# Shaping a Minibinder for a JAB Domain Protein

A loop cysteine, flanked by two prolines and set beside a stretch of β-sheet, marks a largely nonpolar site on this target, a JAB domain-containing protein from Bacteroidota. All structures and effects on binding described here were computed, and none was measured in an experiment.

Target sequence: MVEVELSKKRIVLSDRLLEILERYKQIGKKDNEAGGILLGQVSEDGIFILKASAPCSADQASRTGFVRSKKKAQYIIDYEHVSSGGQTIYLGEWHTHSEPYPCPSQVDLRMITDQYDKNRLNENFVILLIKGTKGIYIGLKSNGKIKGMLINE

Starting minibinder, 66 residues: QNKVILDEELLSIARNYLRKHGYTLKTFDKAAKKFTKFYEKRKGQKYSEEQKQFIKNILRMILESQ

Predicted structure:
């Protein structure tokens, strides 16, 4: 597992999450971006990102962009919440970039701000995770601000 | 390890630096080299090649959004 700290919050990336991200990383020029939502648990000890939803045919994917299905995302969120007795919740968004050391685009930053503002989930933050070929960007939007960092692999 | 944090402070500093010196995508390589050195000095830290590439990507994102 990988641990980082952003805005005094401990964020844990589970081995299951890392395996899913590695499976879908964008290697070839013909590969579309992949993406989905992040799911996990929040406690006084930190934010635990336990899994990522897989891309599906309802998503809008291209070599330079990814927009996950709103209906599929909501179904997954509701299912995981019920199945876990309320413990597993929506934590944010993930997608892939073909670049080794990713950073968010302006589109990515606007998207995560929109998710933060919707605030359908009862959390005062949203996570953005971008899987590159050699590193991971992880960002936390909280208190109206975003902070993010590169994680080397 | 030393960290590069993408936050409102970094974005503000980078935007001001790029605007003040008149950098564009055409002068990106020069901007990246100069800003990275400036930012290392400001933070009192040296960055790895991965971290420098992350800084370059941030500068490219800013310039492409203009």
């Amino acid at each position: 597992m990988v641990e980082v700290e952003l805005s005094k919050k401990r964020i844990v990336l589970s081995d299951r999450l890392l395996e899913i991200l590695e499976r879908y990383k964008q290697i070839g020029k013909k590969d579309n971006e992949a993406g989905g939502i992040l799911l996990g648990q929040v406690s006084e000890d930190g934010i635990f990102i336990l899994k990522a939803s897989a891309p599906c045919s309802a998503d809008q994917a291209s070599r330079t962009g990814f927009v996950r299905s709103k209906k599929k995302a909501q179904y997954i969120i509701d299912y995981e919440h019920v199945s876990s007795g309320g413990q597993t919740i929506y934590l944010g968004e993930w997608h892939t970039h073909s670049e080794p050391y990713p950073c968010p685009s302006q589109v990515d930053l606007r998207m995560i701000t929109d998710q933060y503002d919707k605030n359908r989930l009862n959390e005062n933050f949203v996570i953005l995770l971008i899987k590159g070929t050699k590193g991971i960007y992880i960002g936390l939007k909280s208190n109206g601000k975003i902070k993010g960092m590169l994680i080397n692999e | 390890q030393n960290k590069v944090i993408l936050d409102e402070e970094l974005l503000s500093i980078a935007r001001n630096y790029l605007r003040k010196h008149g950098y564009t995508l055409k002068t990106f390589d020069k901007a990246a080299k100069k800003f990275t050195k400036f930012y290392e000095k400001r933070k009192g830290q040296k960055y790895s090649e991965e971290q420098k590439q992350f800084i370059k990507n941030i500068l490219r994102m800013i310039l492409e959004s203009q």

The binder approached mainly through helix 3. Its F54 lay against target P102, C103, Y137 and L150, while its N57 and I58 also met that cysteine. Binder E50, M61 and the loop residue I5 touched target Y101, Q106 and M149, respectively. Each variant was made from the template, meaning the best design so far. Mutations always refer to the binder.

## 1. L6Q, Q53I and F54W

The combination of L6Q, Q53I and F54W greatly reduced predicted binding. The complex could not be modelled reliably. Of the original residues, only binder F54 had steady target contacts. A larger indole may have crowded its site, although the other mutations could also have contributed.

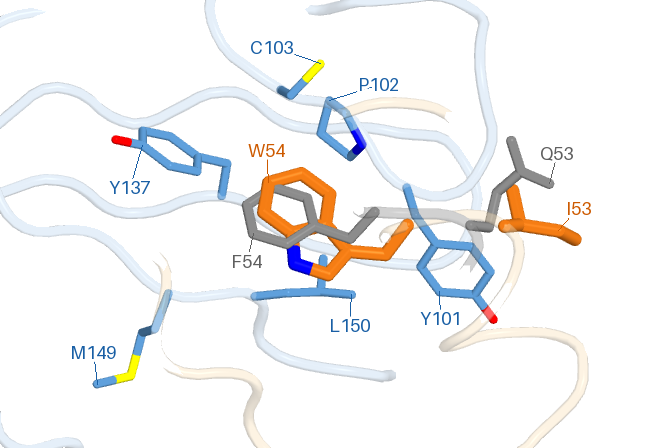
F54W and Q53I near target Y101, C103, Y137 and L150, with old side chains gray, new ones orange and target residues blue. Throughout, dashed lines are the polar contacts of just the one model drawn; the text counts only contacts that most of the models share.

## 2. E8Y, F54I and N57I

With E8Y, F54I and N57I, predicted affinity decreased sharply. No dependable binding geometry emerged. Binder F54 and N57 had both rested against target C103, where two β-branched isoleucines may have fitted poorly.

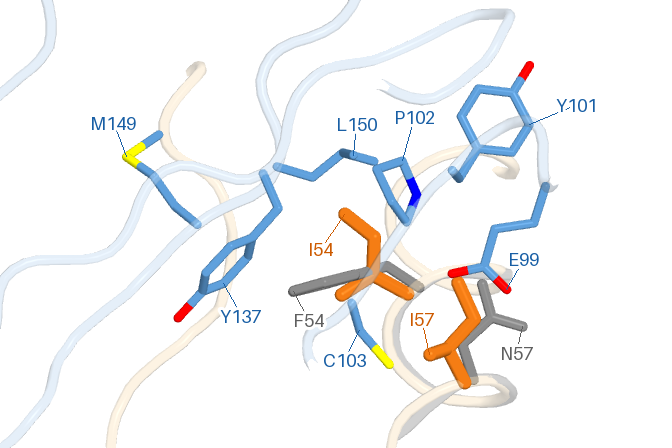
F54I and N57I overlaid on the template pose, near target P102, C103 and Y137.

## 3. D7L, E50G and S65T

D7L, E50G and S65T produced a large predicted loss, leaving the binder's placement uncertain. Glycine removed the side chain that had met target Y101, and its flexibility may also have destabilized helix 3.

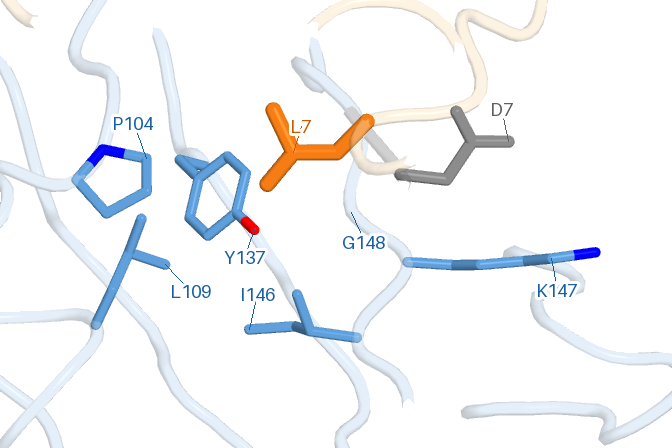
D7L overlaid on the template pose, near target P104, I146 and K147.

## 4. D7R, E8R and Q53D

The modelled interaction became much weaker with D7R, E8R and Q53D. None of the replaced residues had consistently touched the target, and the new complex was ill defined. Contacts therefore did not explain the loss, though the adjacent charge reversals may have mattered.

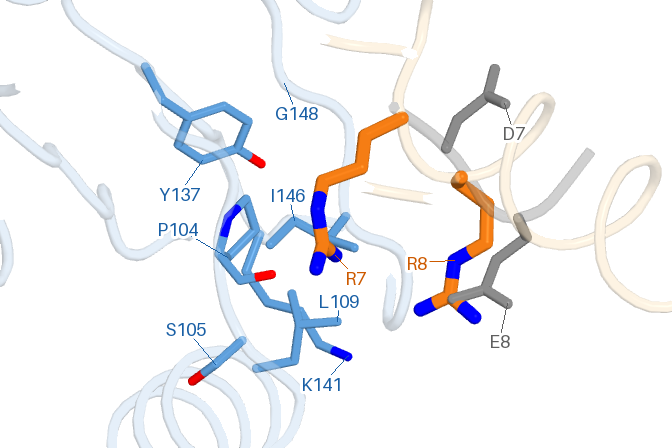
D7R and E8R overlaid on the template pose, near target P104, L109, K141 and I146.

## 5. K3S, Q45K and N57G

The combination of K3S, Q45K and N57G greatly improved predicted binding, and this variant became the template. Binder S3 grazed target M149, while binder K45 made no lasting contact. Position 57, formerly set against target C103, now only brushed it.

The binder also shifted. Its L6 met target P104 and formed a backbone hydrogen bond with target G148, its Q53 reached target Y101, and its S65 hydrogen-bonded to target Q106. Removing the asparagine side chain plausibly let helix 3 settle differently over the cysteine loop, but N57G was never tested alone.

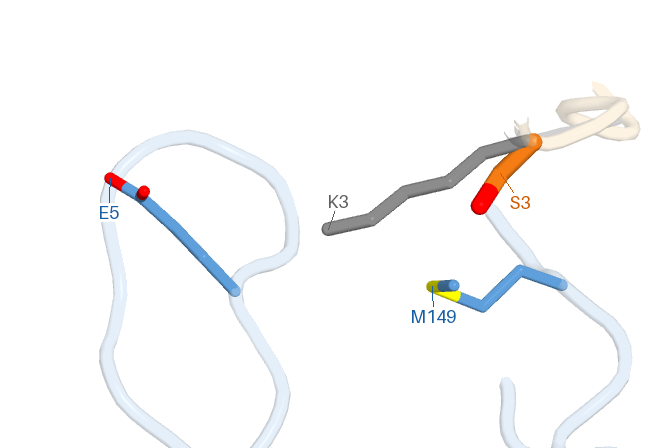
K3S with target E5 and M149.

## 6. Q51T, M61Y and S65N

Q51T, M61Y and S65N were expected to reduce affinity substantially. Binder M61 had lain across target S105, Q106 and L109, but the variant moved to another surface. There its Y61 hydrogen-bonded to target E80, and its N65 to the backbone of target A52. These bonds evidently did not compensate for the original interface, which may have suited flexible methionine better than a rigid ring.

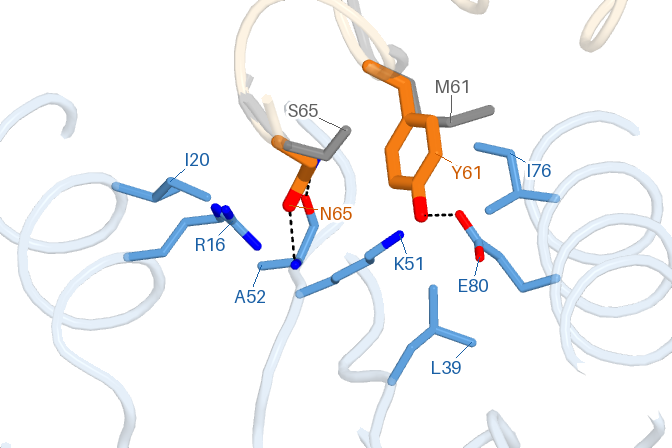
M61Y and S65N near target L39, K51, A52 and E80, with the old binder overlaid on the new pose.

## 7. L6F, Q53K and M61Y

A large predicted loss followed L6F, Q53K and M61Y. The replaced residues had engaged target P104, Y101 and Q106, respectively, so the changes spanned the site. Without a trustworthy model of the new complex, crowding by the aromatic rings remained only a possibility.

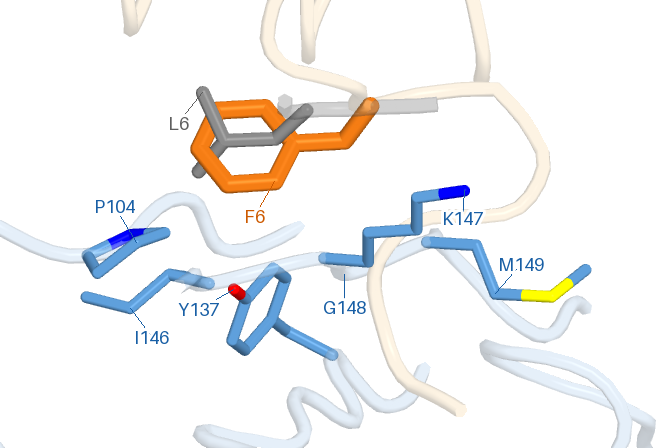
L6F overlaid on the template pose, near target P104, Y137 and G148.

## 8. S3K and E50S

With S3K and E50S, predicted affinity increased, and both mutations were carried into the template. The restored lysine lay along target M149, which serine had only grazed, and hydrogen-bonded to the backbone of target L150. Binder S50 kept the contact with target Y101 and formed a hydrogen bond to target N152, which glutamate had simply touched. A short hydroxyl side chain may suit that spacing, although either mutation could have supplied the gain.

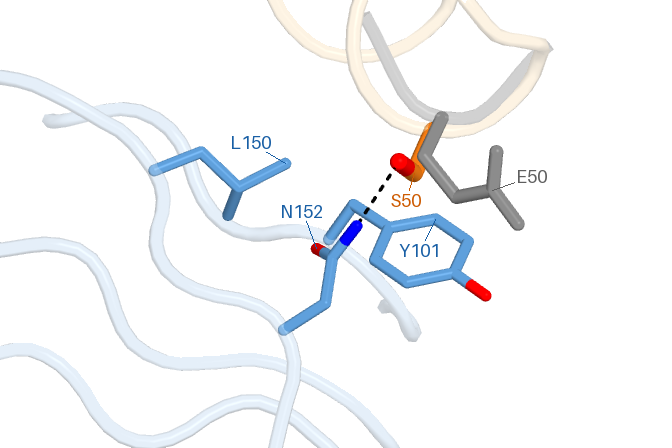
E50S with target Y101, L150 and N152.

## 9. L6N and S50P

L6N and S50P made the modelled interaction much weaker, with no well-defined complex. Asparagine put a polar amide where leucine had covered target P104. Proline lacked the hydroxyl that serine offered target N152 and constrained the helix backbone. Either change could have been costly.

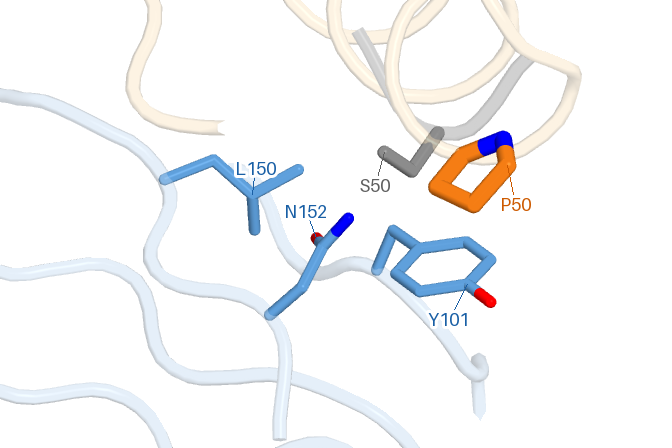
S50P with target Y101, L150 and N152.

## 10. K3L, S50F and S65L

Predicted binding was greatly reduced by K3L, S50F and S65L, and the binder could not be placed with confidence. The original residues had hydrogen-bonded to target L150, N152 and Q106, respectively. Nonpolar bulk was apparently a poor substitute for this set of polar interactions.

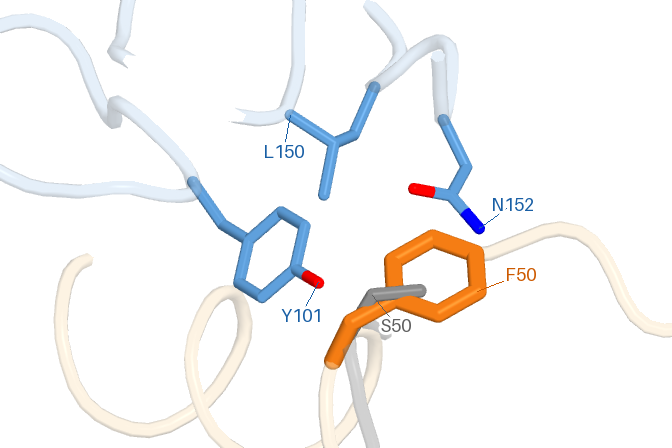
S50F with target Y101, L150 and N152.

## 11. L6V, D7M and Q51W

The variant carrying L6V, D7M and Q51W showed a large predicted loss, and its orientation was unresolved. Binder D7 and Q51 had made only glancing contacts, whereas its L6 had lain against target P104 and G148. Shorter valine may have failed to span that space, but its effect was not isolated.

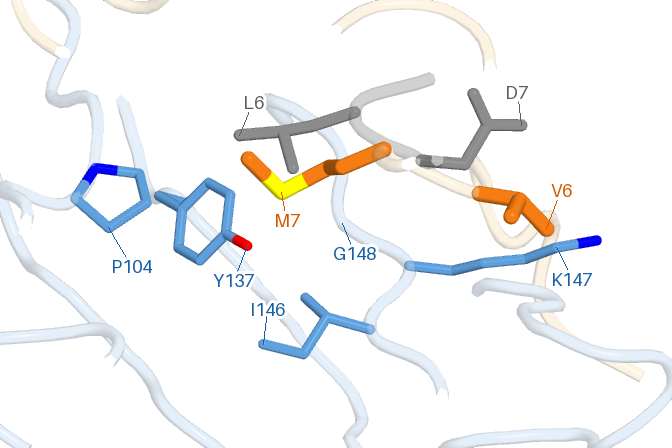
D7M and L6V overlaid on the template pose, near target P104, I146, K147 and G148.

## 12. V4L and S65H

V4L with S65H was expected to reduce affinity. Leucine, like valine, only skimmed target G148 and M149. Histidine stayed against target Q106 but lost serine's hydrogen bond. Elsewhere, binder K3 switched its hydrogen bond from the backbone of target L150 to that of target E5, and binder L6 lost its packing against target G148. An added contact between binder F54 and target P102 apparently did not offset these changes.

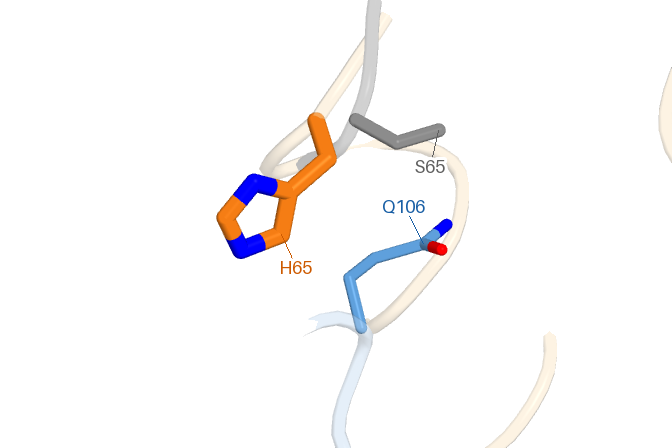
S65H with target Q106.

## 13. K3Y, D7V and G57L

Predicted affinity fell steeply with K3Y, D7V and G57L, and no reliable arrangement was found. Leucine added bulk where glycine had approached target C103, possibly obstructing the helix. Replacing the lysine that bonded to target L150 offered another explanation.

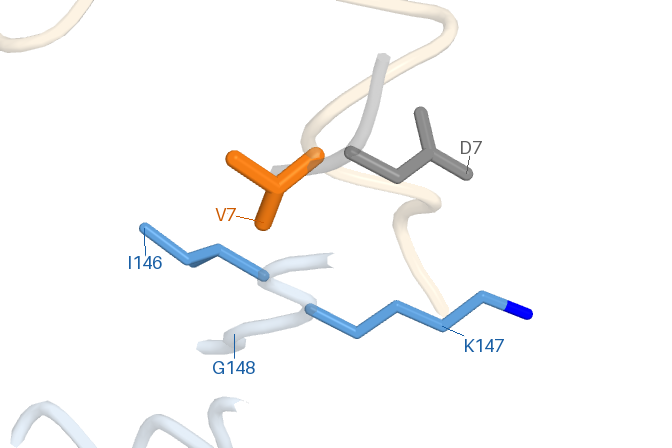
D7V overlaid on the template pose, near target I146, K147 and G148.

## 14. L6F and F54W

Together, L6F and F54W greatly weakened the modelled interaction. Binder F6 kept leucine's contacts and also reached target L109 and Y137. Binder W54 gained target Y101 and a hydrogen bond to the backbone of target P102, but left target C103.

Farther away, binder K3 and S65 lost their hydrogen bonds, and binder M61 parted from target L109. The larger rings seem to have gained local contacts at the expense of both ends of the interface.

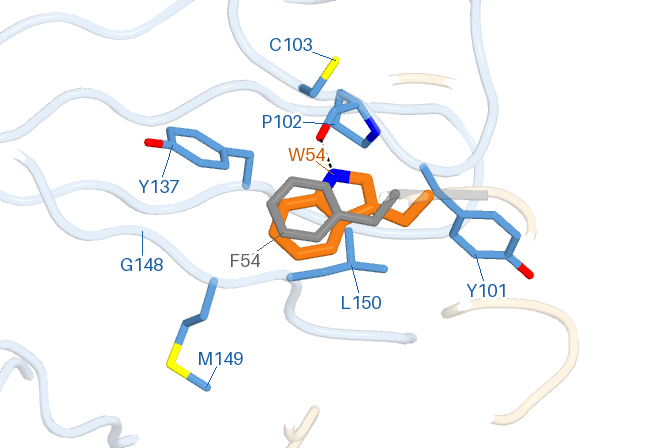
F54W with target Y101, P102, C103, Y137 and L150.

## 15. L6V and F54H

L6V and F54H brought a large predicted loss and an uncertain binding mode. Binder F54 had nestled among target C103, Y137, M149 and L150. Smaller, more polar histidine probably matched that surface less well, while valine shortened the side chain facing target P104.

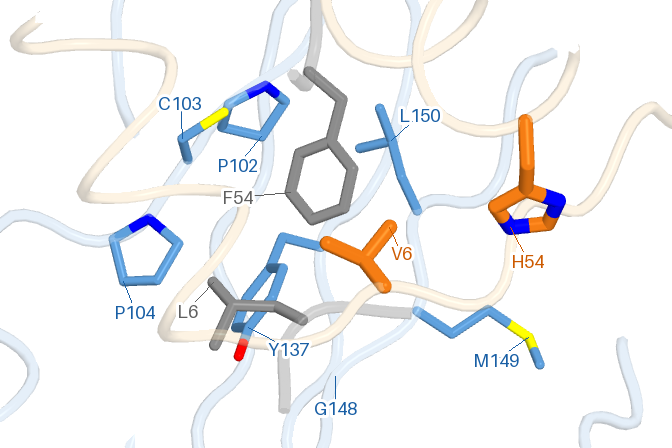
L6V and F54H with target C103, P104, Y137 and M149.

## 16. V4L and Q53L

Predicted binding was reduced with V4L and Q53L. Both positions kept their contacts, including that of binder residue 53 with target Y101. Binder F54, however, exchanged target M149 for P102. As in variant 12, binder K3 lost its bond to target L150 and binder L6 its packing against target G148. The recurrence suggested that the shared V4L disturbed the binder's N-terminal loop.

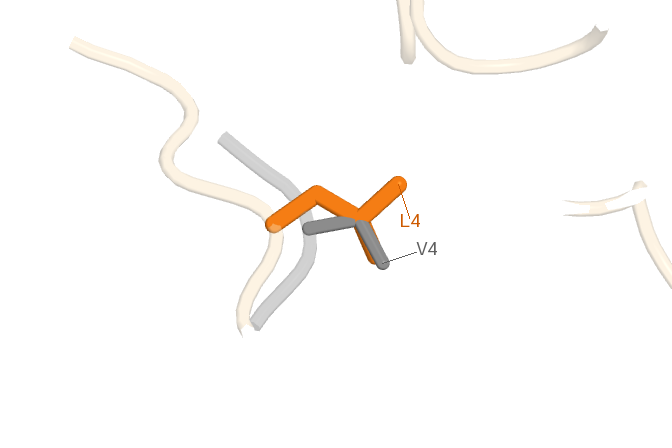
V4L, with no target residue near enough to be drawn.

## 17. S50Y and Q51F

Introducing S50Y and Q51F decreased predicted affinity greatly. The new contacts could not be established. Binder S50 had bonded to target N152 while binder Q51 brushed target L150, and neighboring aromatic rings may have been too large for this edge of the site.

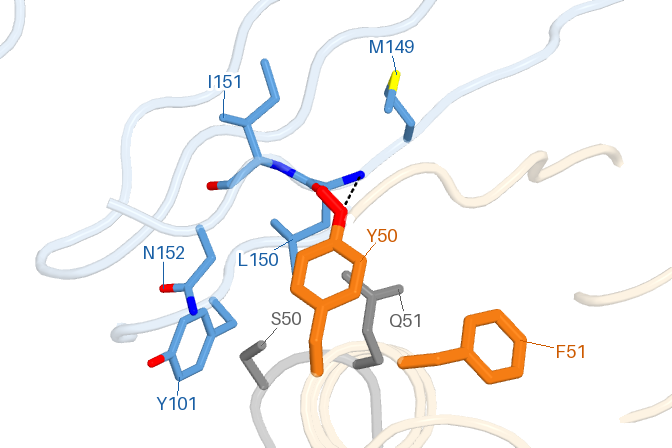
S50Y and Q51F with target Y101, L150 and N152.

## 18. K3M and L6W

K3M and L6W were expected to reduce affinity by a wide margin. Methionine still lay against target M149 but lacked lysine's hydrogen bond to target L150. Tryptophan retained leucine's contacts and added target L109, Y137 and I146, yet binder S65 lost its bond to target Q106. As in variant 14, wider contact at position 6 came with the loss of outlying hydrogen bonds.

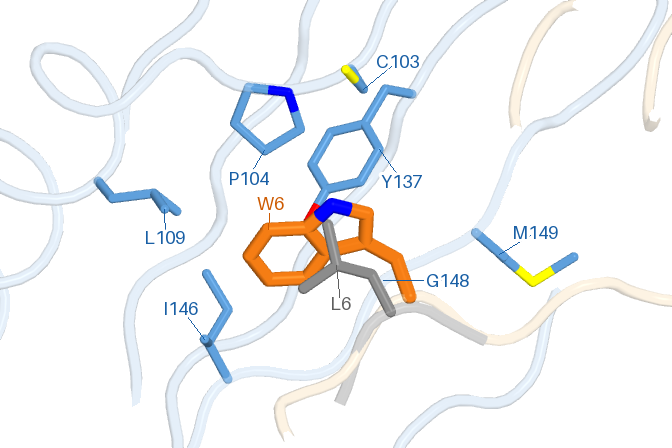
L6W with target P104, L109, Y137, I146 and G148.

## 19. D7L and Q53H

The modelled interaction grew far weaker with D7L and Q53H, and the complex was poorly defined. Binder D7 had lightly touched target I146 and K147, and binder Q53 had met target Y101. Losing an acidic group near a lysine may have mattered, but these modest contacts did not account for so large an effect.

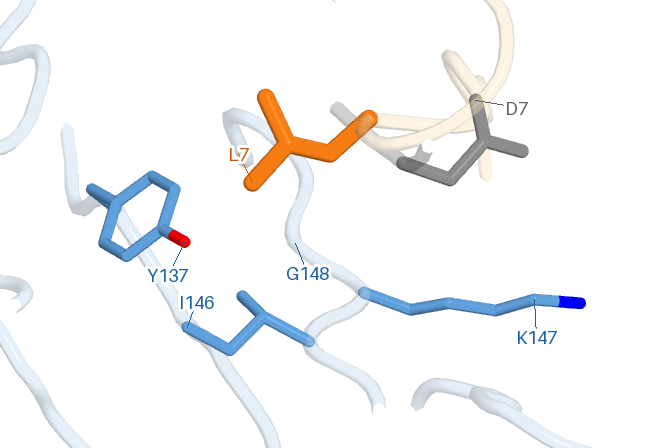
D7L overlaid on the template pose, near target Y137, I146 and K147.

## What the target wants from a binder

Variant 8 was the best design overall, with a confidently modelled interface and a large predicted gain over the start. Because position 3 had reverted to lysine, its net mutations were Q45K, E50S and N57G.

Final sequence: QNKVILDEELLSIARNYLRKHGYTLKTFDKAAKKFTKFYEKRKGKKYSESQKQFIKGILRMILESQ

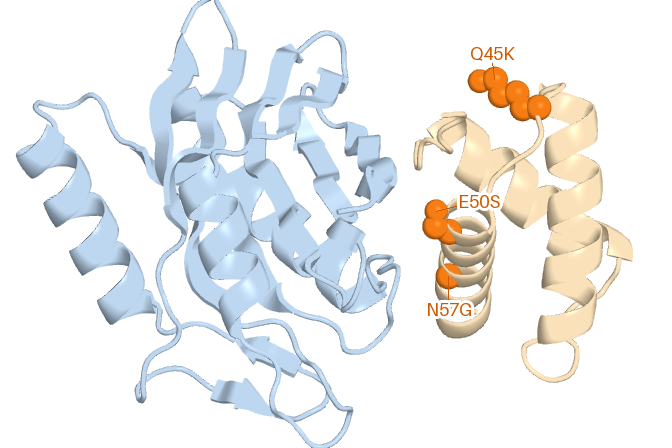
The final complex, with the target pale blue, the binder pale orange and side chains that differ from the start as orange spheres.

The predictions favored a nonpolar center of closely matched size. Binder F54 sat among target C103, Y137, M149 and L150, with binder I58 beside the cysteine and glycine at position 57 leaving room for it. In the binder's loop, I5 covered target M149, while L6 met target P104 and paired its backbone with target G148. A flexible methionine at binder position 61 spanned target S105, Q106 and L109.

Around this center, the predictions favored polar side chains: a long lysine at binder position 3 for the backbone of target L150, small serines at 50 and 65 for target N152 and Q106, and glutamine at 53 against target Y101. Binder K45 had no evident interface role.

They disfavored replacing binder L6 or F54 with either larger or smaller residues, adding bulk at positions 4, 50, 57 or 61, altering binder D7, and trading outlying hydrogen bonds for more nonpolar contact. Since every variant combined mutations, these preferences for individual positions remained inferences.